Designing a minibinder against a Nocardioidaceae excisionase-family protein

An isoleucine at the start of a strand, just past two consecutive loop arginines, marked this site on an excisionase-family DNA binding domain-containing protein from Nocardioidaceae. All structures here were modeled, so every effect on binding should be read as a prediction, not a measurement.

Target sequence: MSVIESTKPGAFVSLAQAADILGISVHTLRRRIAAGELPAFRTGRRIIRVRVTDLERLLHRVPTWG

Starting binder: SLRKRLLDELNRAVPELIMAEVLRLAKKYGVSPEAVEEARAMPGEYAVDDAETVVFRWFKKNDPEGFKRYDAEFAPIHAAIHAEWVRLKALINQ

The predicted pose of the binder on its target:
Amino acid sequence: MSVIESTKPGAFVSLAQAADILGISVHTLRRRIAAGELPAFRTGRRIIRVRVTDLERLLHRVPTWG
Amino acid sequence: SLRKRLLDELNRAVPELIMAEVLRLAKKYGVSPEAVEEARAMPGEYAVDDAETVVFRWFKKNDPEGFKRYDAEFAPIHAAIHAEWVRLKALINQ
Repeated sequence: MSVIESTKPGAFVSLAQAADILGISVHTLRRRIAAGELPAFRTGRRIIRVRVTDLERLLHRVPTWG
Repeated sequence: SLRKRLLDELNRAVPELIMAEVLRLAKKYGVSPEAVEEARAMPGEYAVDDAETVVFRWFKKNDPEGFKRYDAEFAPIHAAIHAEWVRLKALINQ
């Protein structure tokens, strides 16, 4: 059971939670957000949140033919 | 301008409020004193995100079910602070 399964649609997770879900480091996740590969949301200027539905979209980009 | 100064103060205060809640709830849900101090001591402009990472990693390693209890309390507090930040920012910028 993953963290993403216990979170309501439209919910937000921290950088650490998002990185864990994606299987990458927080450092790598910051770089991908800076490159525009994943939307990020802020509380204040310096606190980053990631929308769970945006993570789900990335996880579903596996090729369909197998 | 006065609006710019108000926005600067708001953006300074919000990270402080969230850091305080991270540390308080980490202690409440049993994160070790060493990990709490590591989180508190995170330097730089991304200190809050880094502190949250320290706390998340501690729970992942030591008490994954405890993270669920921690986050059940923390997530609504963060959402409430976020909502107030958005509202006040909009009012200041009118």

The 94-residue binder began with P15, I18 and V48 against that isoleucine, target I47. Its helix 3 also reached target A16, Q17 and D20, while helix 4 lay against target T43 and R49. Replacements below are all in the binder, and each mutant was built from and compared with the working design, the best so far.

1. With I18L, Y46S and E52N, computed binding went down. In helix 1, L18 kept target I47 but lost target T43. The small loop residue S46 gave up tyrosine's packing on target R46, and neutral N52 could not retain helix 3's salt bridge to target R49. Any of these losses could have contributed.

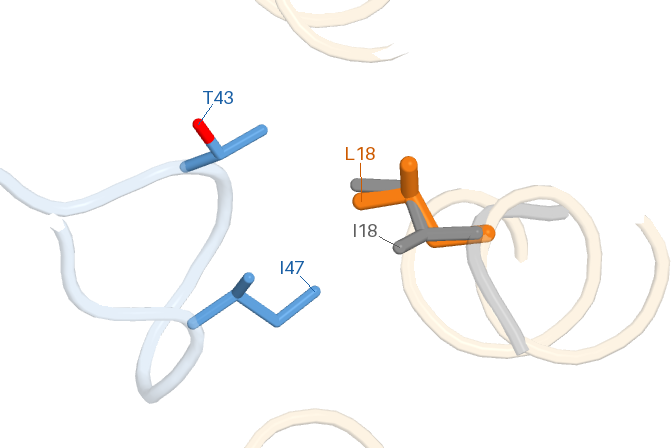
I18L near target T43 and I47, with the old side chain gray, the new one orange and target residues blue. The close-ups each come from a single predicted structure, whose polar contacts are dashed; the text counts only contacts that most of the models share.

2. E45Q, D49G, E52Q and F74Q came out far behind in the prediction, with no reliable placement on the target. Three acids disappeared beside an arginine-rich surface, plausibly weakening charge attraction. Among them was D49 in helix 3, which had hydrogen-bonded to the backbone of target I48.

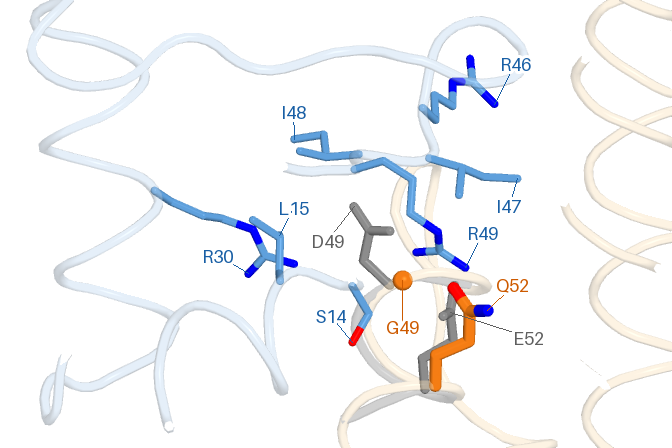
D49G and E52Q laid onto the earlier pose, near target S14, L15, R30, R46, I47, I48 and R49.

3. The mutant carrying E45D, H78W and H82Q ranked far lower, and its position was uncertain. Both helix 4 histidines had hydrogen-bonded to target T43, with H78 also bonding to target R49 and H82 to the target R42 backbone. Bulky tryptophan and flexible glutamine may have been poor fits for this network.

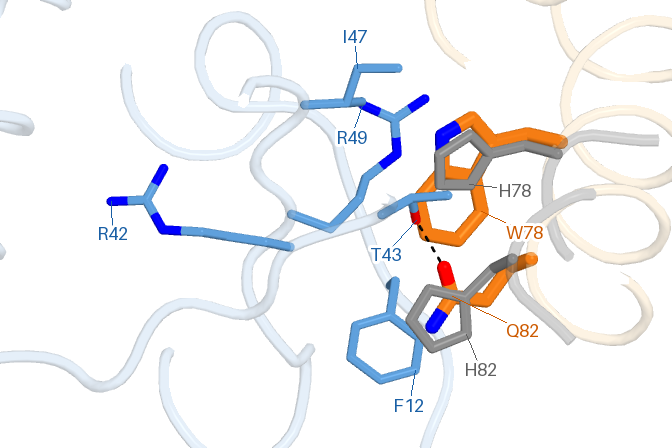
H78W and H82Q with target F12, R42, T43, I47 and R49.

4. Predicted binding was sharply reduced by E45D, V48I, D49E and F67I. No dependable complex emerged, although charge was conserved. V48 and D49 had both rested against target I47, so lengthening them may have crowded it. F67I also removed the ring that had met target Q17.

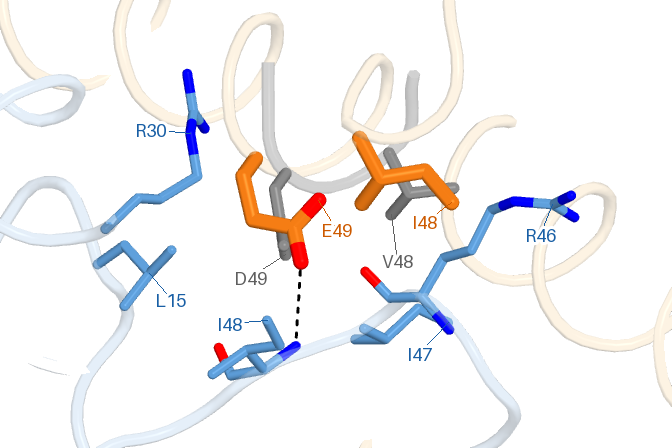
D49E and V48I with target L15, R30, R46, I47 and I48.

5. Y46D, F56E, W85Y and K89E gave what was expected to be a much weaker binder, without a trustworthy binding geometry. F56 had covered target A16, Q17 and D20, where glutamate risked repulsion from the aspartate. Tyrosine also offered less surface than W85 had spread across target R42, T43 and G44.

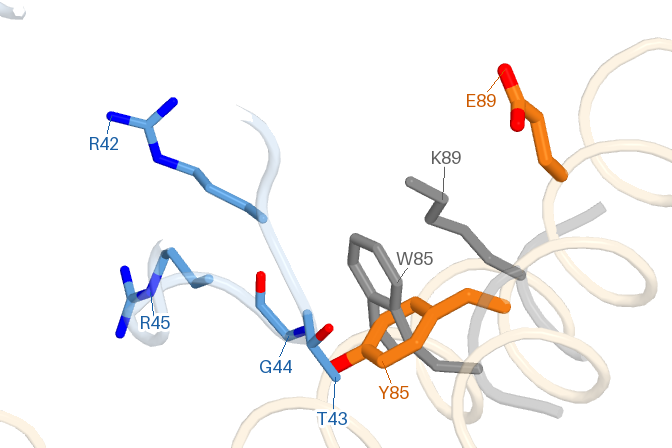
W85Y and K89E laid onto the earlier pose, near target R42, T43, G44 and R45.

6. After Y46D, D49N and A79N, computed binding went up. D46 formed a salt bridge with target R30, which binder D50 relinquished. N49 kept the bond to the target I48 backbone and added one to the target R46 backbone, consistent with an amide both donating and accepting hydrogen bonds. N79 had no lasting contact. Credit could not be divided among the three, and all entered the working design.

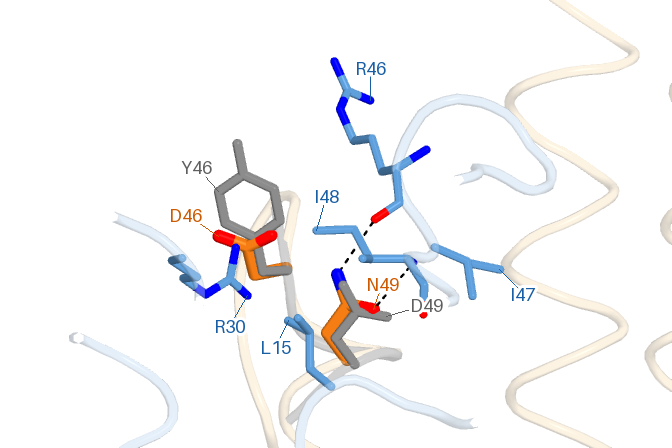
D49N and Y46D with target L15, R30, R46, I47 and I48.

7. D46L, F56L and V86A ranked much lower. Leucine at 46 abolished the salt bridge to target R30 and only grazed the surface. L56 retained target A16 and D20 but lost Q17, suggesting that the broader ring fitted better. Neither residue at 86 held a contact.

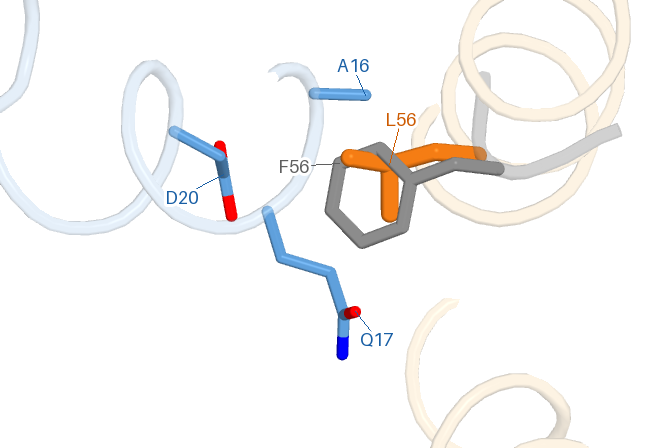
F56L with target A16, Q17 and D20.

8. For V14Y, F56S, K60R and F67Q, computed binding went down steeply. Y14 gained a hydrogen bond to target T43, and R60 preserved the salt bridge to target D20. However, S56 and Q67 scarcely reached the target helix their aromatic predecessors had covered, a loss that probably outweighed the gain.

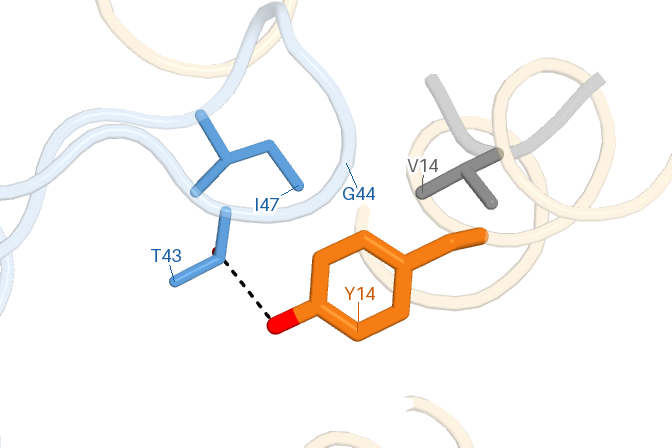
V14Y with target T43, G44 and I47.

9. The combination of E45D, N49S, F74D and W85Y came out far behind in the prediction and could not be placed reliably. Shorter side chains may have missed E45's salt bridge to target R46 and N49's backbone bonds. The smaller ring at 85 also put packing along target R42 to R45 at risk.

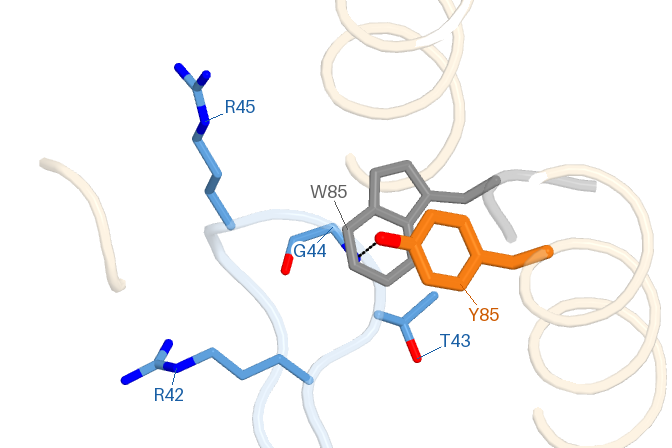
W85Y with target R42, T43, G44 and R45.

10. Predicted binding was reduced with V14I, T53F and F67W. I14 and W67 kept their predecessors' partners, and F53 added target V26 to its contact with target A16. Only N49's packing on target L15 vanished, so the contacts did not clearly explain the decline.

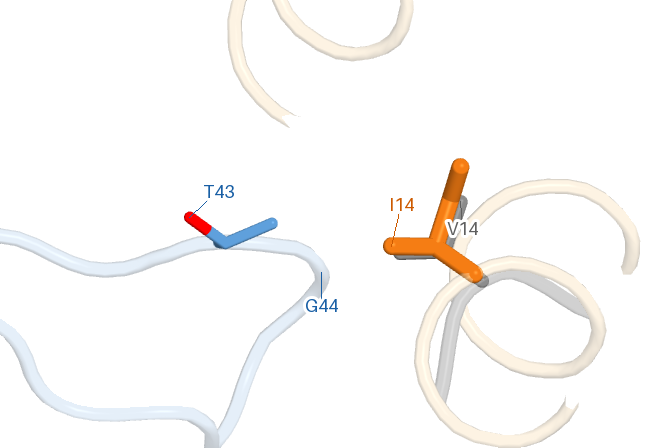
V14I with target T43 and G44.

11. A13L, Y70F, D71N and A83D came out ahead in the prediction. Only N71, in helix 4, held a target contact, settling against Q17, which the aspartate had merely brushed. The binder shifted: D8 formed a salt bridge with target R45, and T53 and F56 reached target V26, while V14 left target T43 and G44. The benefit may have come from this repositioning, and all four replacements joined the working design.

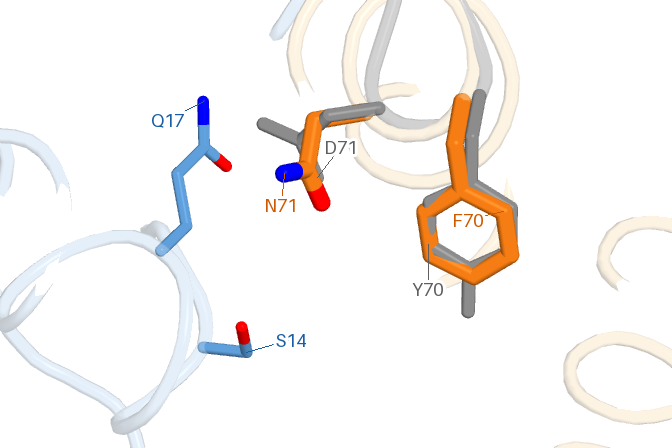
D71N and Y70F near target S14 and Q17, with the old binder laid onto the new pose.

12. With V14L, E45Y and E52D, the mutant was expected to be a far weaker binder, and its placement was unresolved. Tyrosine could not reproduce E45's salt bridge to target R46. Aspartate kept the charge at 52 but perhaps lacked the reach for target R49.

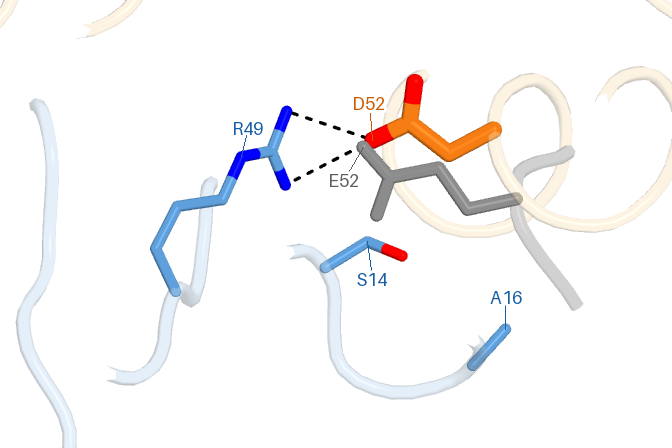
E52D with target S14, A16 and R49.

13. N11H, V14M and V48P ranked far lower, yielding no credible complex. N11 had lain against target R45, and V48 against target I47. Proline lacks a backbone amide hydrogen and may have disturbed helix 3 right beside N49, though the helix 1 replacements could also have mattered.

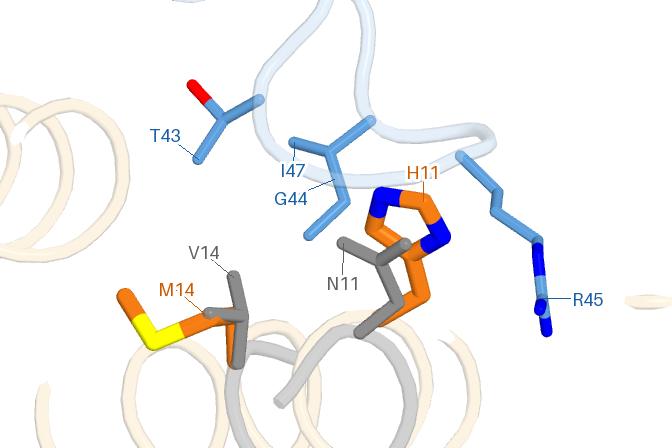
N11H and V14M laid onto the earlier pose, near target T43, G44, R45 and I47.

14. Computed binding went down markedly with V48L, E52H, F56Y and K68R. The binder shifted, with L48 still on target I47 and new hydrogen bonds from H52 to target S14 and Y56 to target D20. Those apparently did not repay the lost salt bridges from binder positions 45, 52 and 68 to target R46, R49 and D20, respectively.

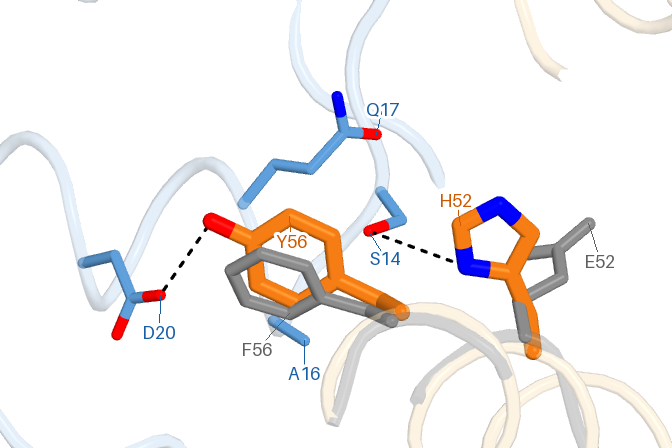
F56Y and E52H near target S14, A16, Q17 and D20, with the old binder laid onto the new pose.

15. E45Y, N71D and W85E left predicted binding greatly reduced and the binding geometry in doubt. The acid paired with target R46 was removed, and the residue facing target Q17 became charged again. Glutamate was probably a poor substitute for tryptophan's flat face against target T43 and G44.

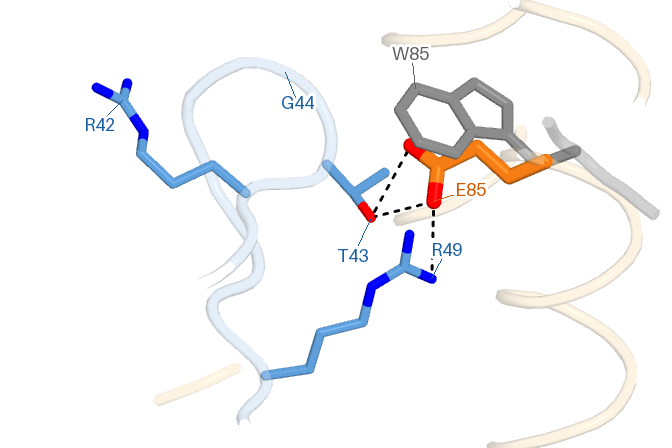
W85E with target R42, T43, G44 and R49.

16. The mutant with F74N, P76V and H82D ranked much lower. D82 gained a salt bridge to target R49 but surrendered histidine's contacts with target F12 and T43, while V76 lost proline's contact with target P9. The binder shifted and lost its salt bridges to target R45 and R46, so the new charge pairing came with costs elsewhere.

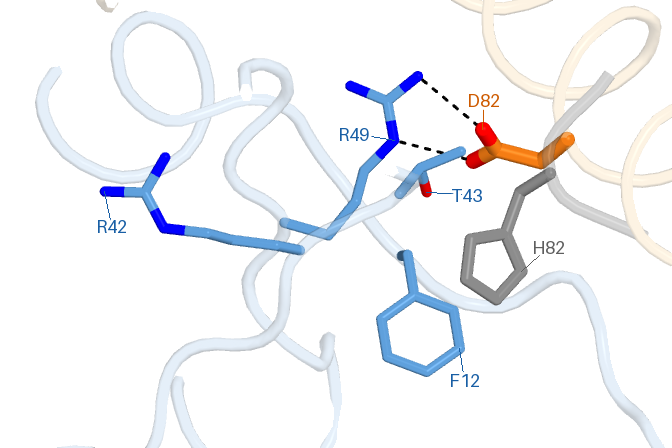
H82D with target F12, R42, T43 and R49.

The best design overall was mutant 11, which ranked far higher than the start and had a confidently predicted interface. It carried A13L, Y46D, D49N, Y70F, D71N, A79N and A83D. In its shifted pose, the initially idle N79 hydrogen-bonded to the backbone of target P9, A11 and F12.

Final binder: SLRKRLLDELNRLVPELIMAEVLRLAKKYGVSPEAVEEARAMPGEDAVNDAETVVFRWFKKNDPEGFKRFNAEFAPIHNAIHDEWVRLKALINQ

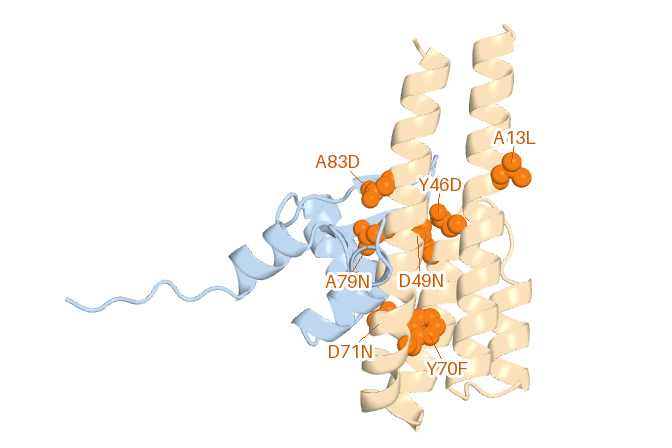
The final complex, with the target pale blue, the binder pale orange and side chains that differ from the start as orange spheres.

Because replacements always came in groups, the lessons for single positions remained inferences. The predictions favored acids at binder positions 8, 45 and 52, facing target R45, R46 and R49, and lysine at 68 facing target D20. They favored nonpolar P15, I18 and V48 around target I47, asparagines at 49 and 79 for target backbone bonds, and another at 71 against target Q17. Phenylalanines at 56 and 67 covered the target helix from A16 to D20, while histidines at 78 and 82 and tryptophan at 85 met target R49, T43 and G44. The changes to avoid, by these predictions, were shrinking those aromatic rings, removing or shortening the arginine-facing glutamates, and gaining an isolated contact at the expense of established ones.